# Edits to a minibinder against an Acidobacteriota thioesterase domain

The target is a thioesterase domain-containing protein from an Acidobacteriota bacterium.

Target sequence: MSMERTPTSPTPYSAHLGIEIVETGDGTALLRLPLLEHICNRRGVVHGGALASLLDSALGTAVISSIDHEEWCGTLQLSVQYNDPARRGPLVGVGRVVRRGRHVAFAEGEVTDGEGQIVARAHGTWVIWPGHPDGEATSS

Starting binder: SRVEGIVAKMDRLDLDTEAGLIELLMYMNEAEEEAERTGSREDTRLIADADKRLYARIRDSTDFQQRMVADHLRMAIAQLERALQ

The predicted pose of the binder on its target:
């Protein structure tokens, strides 16, 4: 299921990882992920999956901030490029909408580590639905 | 019409690829913007018919990306059908 319409709290998956929404609005988002043991390998390097999860959340939150309150969105495509190992926290994910139409949004962003180094970049595509895809909005 | 050209491109998309699914969404944007610009009910009908054909191709898919786009097509068809009533 897609991200929730109200971006002030993280999804259960994002919350489980420790992802926090710091700021969002006007097609942008800033998220934080503290460097904790559960997101790292045995040598203290952040797992690529955690970086991808932070980027999906950051770009998706940016898209959510740009759509109407009745609309929903979901990740159709996310491409991540890992630029450097991440060993110092907190991780900061930034997302921004590049282009938005009625049916689709494109977003991009990056993650920086605690020393300000870009450790990953992403771009992706979001489908925009006029209401919840399961039809739950039609109950009203 | 321009919408006829756009829907012809939609019909030729390879929906088994990520690129094809993304292009479908972009063509839907383009076709609907054109139909709105002209106010043409005929163009709106052409788009709805194309969406139905594309929906029929993937409505039973178990592929996650195709499922997302199928759900989107179903909702877009409903909106266009309401606009035509």
């Amino acid at each position: 299921m897609s991200m929730e319409r109200t971006p002030t709290s993280p999804t259960p998956y994002s919350a489980h990882l420790g992802i926090e929404i710091v700021e969002t609005g006007d097609g942008t988002a800033l998220l934080r992920l503290p460097l904790l043991e559960h997101i790292c390998n045995r040598r203290g390097v952040v797992h690529g999956g955690a970086l991808a999860s932070l980027l999906d959340s950051a770009l998706g939150t940016a898209v959510i901030s740009s759509i109407d309150h009745e609309e929903w969105c979901g990740t159709l495509q996310l491409s991540v490029q890992y630029n450097d190992p991440a060993r110092r926290g907190p991780l900061v994910g930034v997302g921004r909408v590049v282009r938005r139409g009625r049916h689709v949004a494109f977003a991009e962003g990056e993650v920086t580590d605690g020393e300000g180094q870009i450790v990953a970049r992403a771009h992706g595509t979001w489908v925009i639905w006029p209401g919840h895809p399961d039809g739950e909005a039609t109950s009203s | 019409s321009r919408v006829e050209g756009i829907v012809a491109k939609m019909d030729r998309l390879d929906l088994d690829t990520e690129a094809g699914l993304i292009e479908l969404l972009m063509y839907m944007n383009e076709a609907e913007e054109e139909a709105e610009r002209t106010g043409s009910r005929e163009d709106t009908r052409l788009i709805a018919d194309a969406d139905k054909r594309l929906y029929a191709r993937i409505r039973d898919s178990t592929d996650f990306q195709q499922r997302m786009v199928a759900d989107h097509l179903r909702m877009a068809i409903a909106q266009l059908e309401r606009a035509l009533q």

All structures, and the direction of every change in binding, are computed predictions that no measurement has confirmed.

## 1. D71→K

The first mutant carries D71→K in binder helix 4, where the aspartate only grazes target W129. It ranks lower than the starting design, which remains the reference. The mutant cannot be placed reliably on the target, so contacts cannot explain the loss.

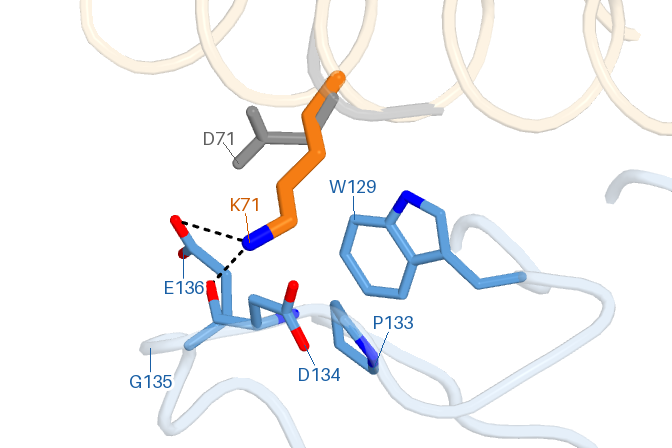
D71→K near target W129 and P133, with the old side chain gray, the new one orange and target residues blue. Only one of the repeated predictions is pictured each time, with dashes for its possible hydrogen bonds; only those that persist from model to model count as bonds in the text.

## 2. N29→Y

Binder N29, in helix 2, rests against target G101 and hydrogen-bonds to the backbone of R102. With tyrosine here, predicted affinity decreases sharply. The binding geometry becomes uncertain, perhaps because the ring is too large to sit so close to the target loop.

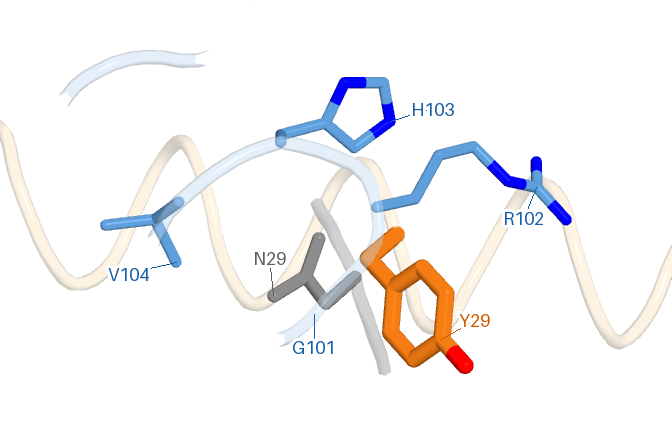
N29→Y beside target G101, R102 and H103.

## 3. E18→N

This edit shortens binder E18, a helix 2 residue lying against Q77 on a target strand. The modelled interaction gets weaker. Asparagine only brushes target L76 and Q77, suggesting that it lacks the reach of glutamate.

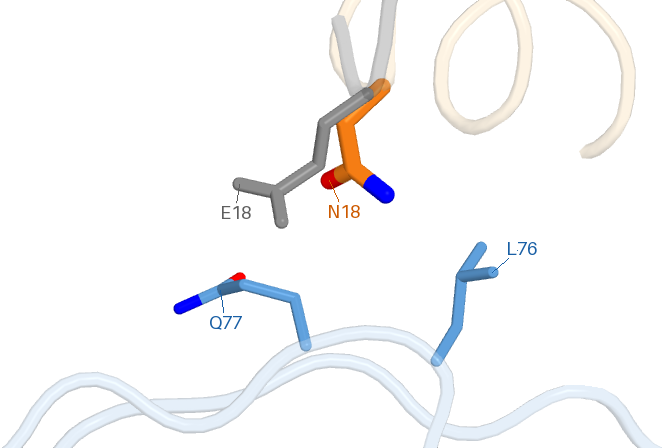
E18→N with target L76 and Q77.

## 4. N29→D

Binder N29, the contact to target G101 and the R102 backbone, becomes aspartate. The mutant ranks higher and is the new reference. D29 keeps both contacts, meets target H103 and also hydrogen-bonds to its backbone. A compact carboxylate probably suits this loop because it can accept bonds from backbone NH groups next to a positively charged arginine.

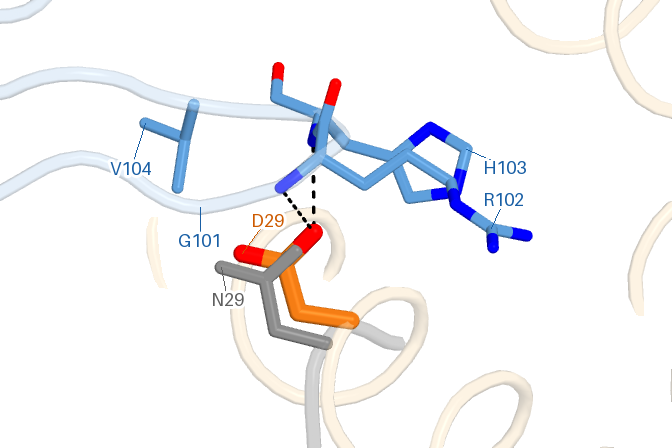
N29→D at the target loop of G101, R102 and H103.

## 5. E32→K

Binder E32, in helix 2, forms a salt bridge with target R102 and both contacts and hydrogen-bonds to H103. Reversing its charge gives a predicted loss. Lysine makes only marginal contact with either residue, and the arginine probably repels it.

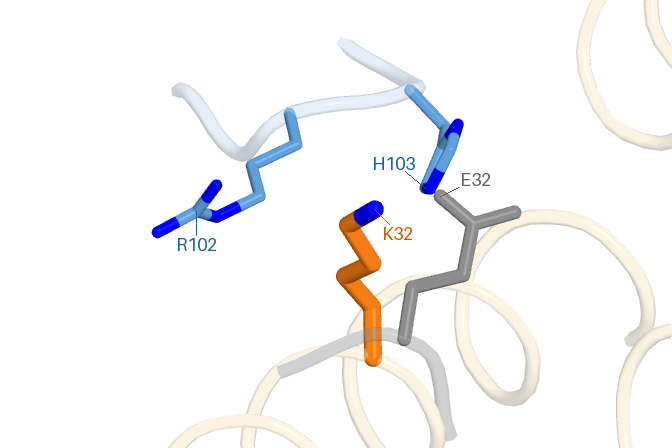
E32→K with target R102 and H103.

## 6. L25→P

Proline replaces binder L25, which sits against target V104 in the middle of helix 2. The mutant ranks much lower. P25 touches target H103 and V104, and binder I22 gains contact with Q77, but binder M68 loses target V127. Proline lacks the backbone NH that a helix needs, so it may distort helix 2 and unsettle the wider interface.

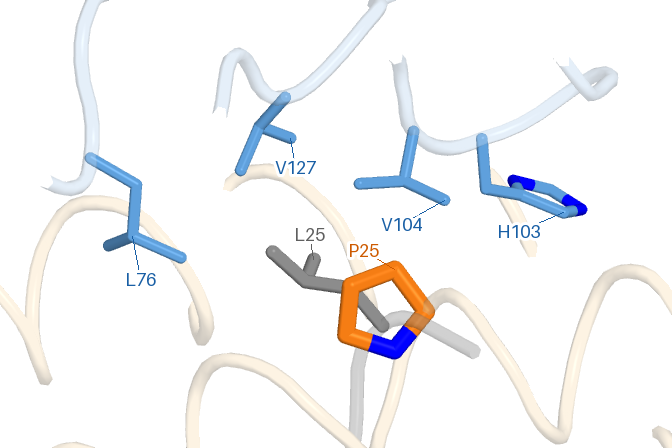
L25→P near target H103, V104 and V127.

## 7. M68→H

Binder M68, in helix 4, spreads across target G74, T75, L76, V127 and W129. When it becomes histidine, predicted affinity decreases. H68 still touches G74 and W129, bonds to the T75 backbone and makes a backbone hydrogen bond with W129, while binder V69 settles against target L76. However, H68 leaves L76 and V127, and the new polar bonds apparently do not replace methionine's close hydrophobic fit.

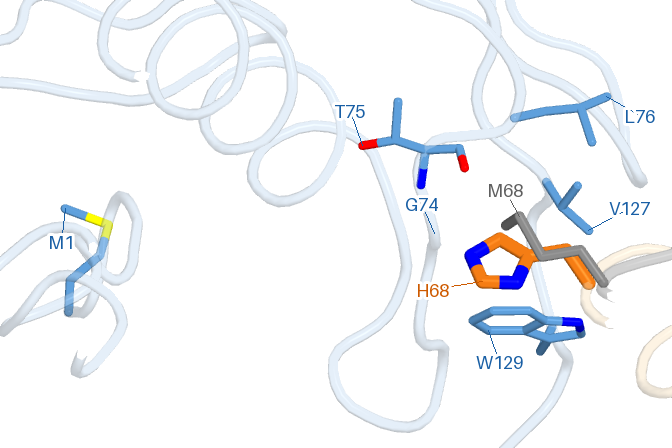
M68→H among target G74, T75, L76, V127 and W129.

## 8. L25→F

This edit puts an aromatic ring in place of binder L25, the partner of target V104. The result is a predicted loss, even though phenylalanine reaches target L76, H103 and V127 as well as V104. The contacts alone do not explain this, but the ring may crowd a space better suited to leucine.

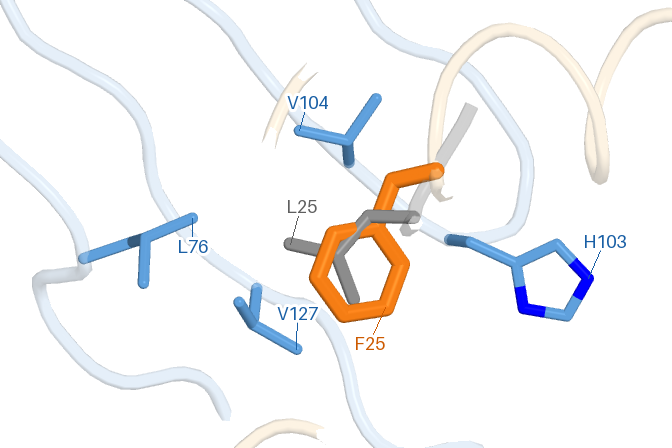
L25→F among target L76, H103, V104 and V127.

## 9. E36→A

Binder E36, further along helix 2, makes a salt bridge with target R102. Trimming it to alanine leaves the ranking essentially unchanged, and the reference is retained. A36 has no persistent contact with the target, so the bridge seems to contribute little, perhaps because binder E32 already pairs with the same arginine.

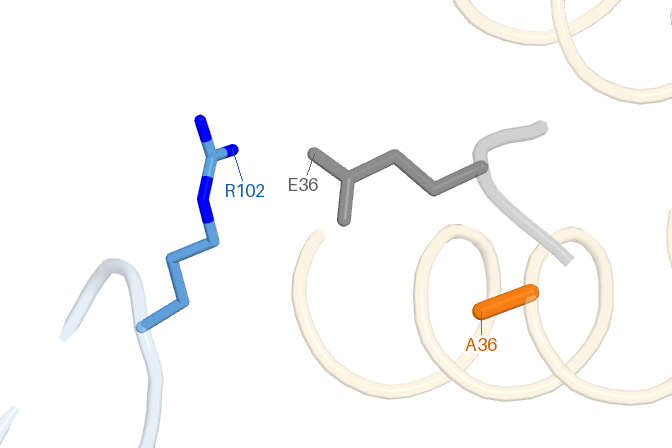
E36→A with target R102.

## 10. F64→Q

Glutamine replaces binder F64, a helix 4 residue that just brushes target T75. Predicted affinity increases, and the reference now carries D29 and Q64. The glutamine makes no lasting target contact, so the contacts leave the gain unexplained. A polar side chain may simply suit the interface edge better than a poorly buried ring.

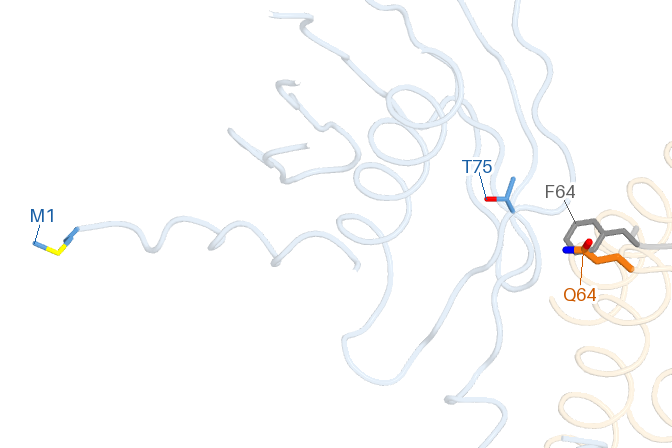
F64→Q near target M1 and T75.

## 11. E18→Y

Binder E18, lying against target Q77, is enlarged to tyrosine. The modelled interaction gets much weaker. Y18 still rests on Q77, so no lost contact accounts for the drop. Together with the asparagine mutant, this suggests that the site favors glutamate's flexible length, its charge, or both.

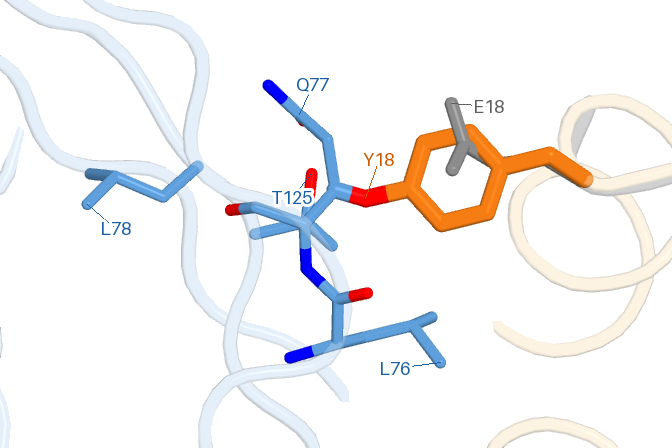
E18→Y near target L76, Q77, L78 and T125.

## 12. M68→F

Here phenylalanine takes over from binder M68 on the target patch formed by G74 to L76, V127 and W129. The mutant ranks lower. F68 touches the same residues, and binder D29 gains contact with target R102. However, binder H72 loses its hydrogen bond to the target I128 backbone, and binder M75 leaves G131. As with histidine, a rigid ring probably fits this surface less well than flexible methionine.

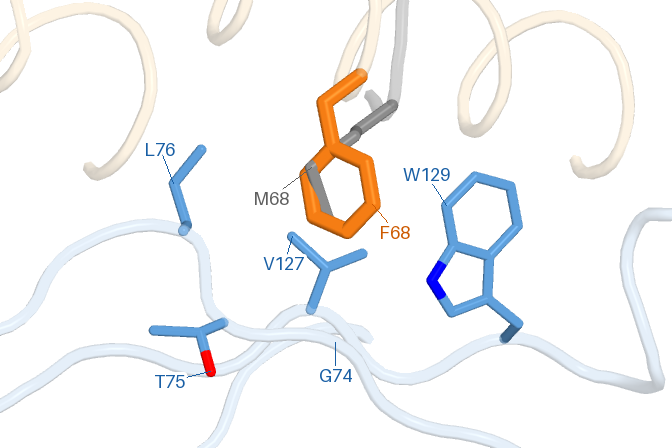
M68→F among target G74, T75, L76, V127 and W129.

## 13. D29→N

Binder D29 touches target G101 and H103 and bonds to the backbones of R102 and H103. Restoring asparagine, with Q64 now present, gives a predicted loss. N29 retains the G101 contact and the R102 bond but gives up H103. This supports the inference that the loop prefers a small, negatively charged acceptor.

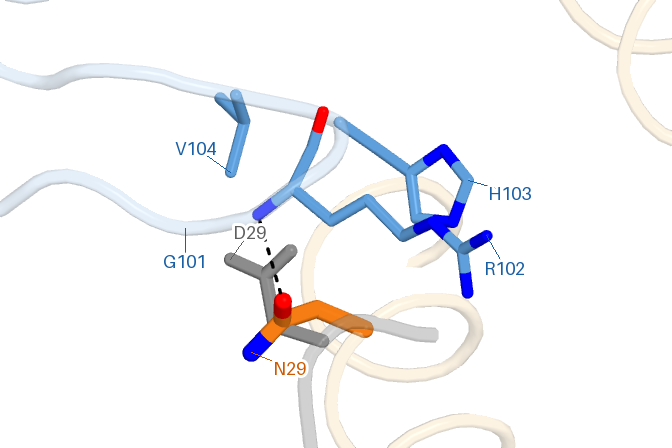
D29→N beside target G101, R102 and H103.

## 14. E36→L

This mutant exchanges binder E36, a salt-bridge partner of target R102, for leucine. Predicted affinity stays about level, and the edit is not carried forward. Leucine only skims the arginine. Like the alanine mutant, it suggests that neither charge nor size matters much here.

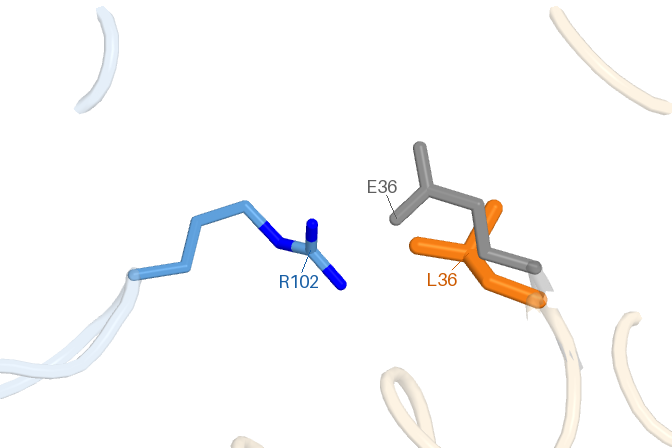
E36→L with target R102.

## 15. V69→T

Binder V69, in helix 4, lightly touches target L76. With the similarly shaped but polar threonine, the modelled interaction gets weaker. The light contact persists and offers no explanation, although a hydroxyl may be less welcome than a methyl beside leucine.

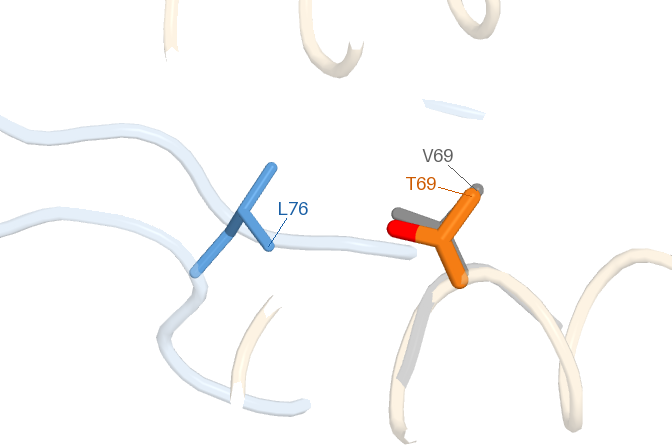
V69→T with target L76.

## 16. H72→A

Binder H72, in helix 4, lies against target H103 and V127 and hydrogen-bonds to H103 and the I128 backbone. Cutting it back to alanine produces a large predicted gain, and the mutant becomes the reference. A72 itself only grazes target V127 and W129, but binder M68 gains a backbone hydrogen bond with W129, and binder D71 now rests against that tryptophan. Removing the ring probably lets helix 4 seat more favorably, outweighing the lost histidine bonds.

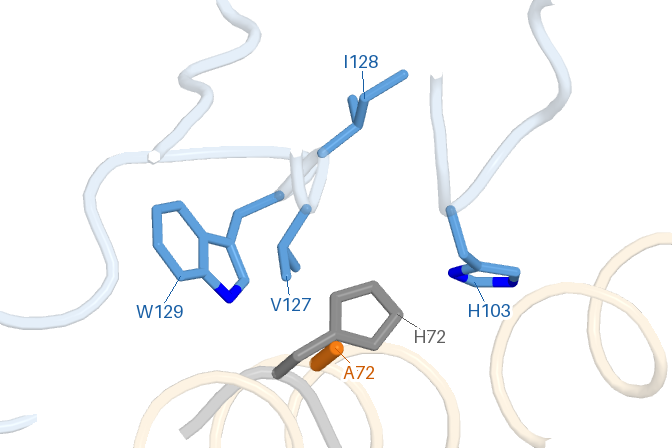
H72→A near target H103, V127, I128 and W129.

## The resulting design

The best design overall combines N29→D, F64→Q and H72→A. It ranks far higher than the starting binder, and its interface is predicted with confidence.

Final binder: SRVEGIVAKMDRLDLDTEAGLIELLMYMDEAEEEAERTGSREDTRLIADADKRLYARIRDSTDQQQRMVADALRMAIAQLERALQ

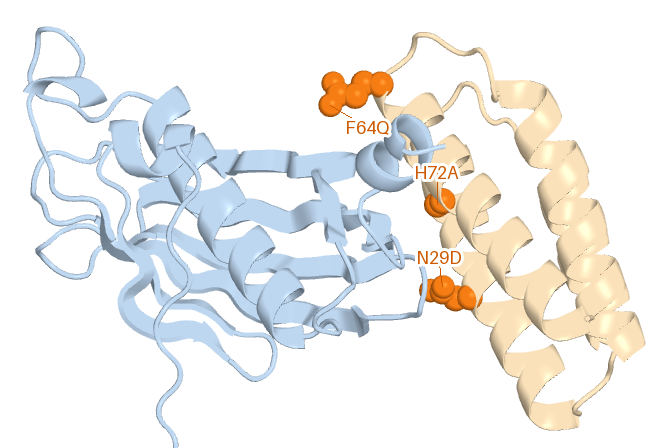
The final complex, with the target pale blue, the binder pale orange and side chains that differ from the start as orange spheres.

## What the predictions favor

On binder helix 2, the predictions favor acidic residues facing the target's G101 to H103 loop: a compact aspartate at 29 for the backbone and a glutamate at 32 for R102 and H103. They also favor leucine at 25 against target V104 and glutamate at 18 against Q77. Position 36 tolerates losing its salt bridge.

On helix 4, the preferred arrangement is a flexible methionine at 68 across target G74 to L76, V127 and W129, with a small alanine at 72. Aspartate is favored over lysine at 71, valine over threonine at 69, and glutamine over phenylalanine at the peripheral position 64.

Other modelled contacts remain untested by edits. Binder I22 and M26 cover target F106, M28 meets H103, and Q65 bonds to the L76 backbone, while R74, M75 and Q79 engage the stretch from W129 to P133.

The changes to avoid are lysine at 32 or 71, proline at 25, shortening E18 to asparagine, and the rings tried at 18, 25, 29 and 68. Overall, predicted binding to this target appears to depend more on side chains that fit the available space than on adding contacts.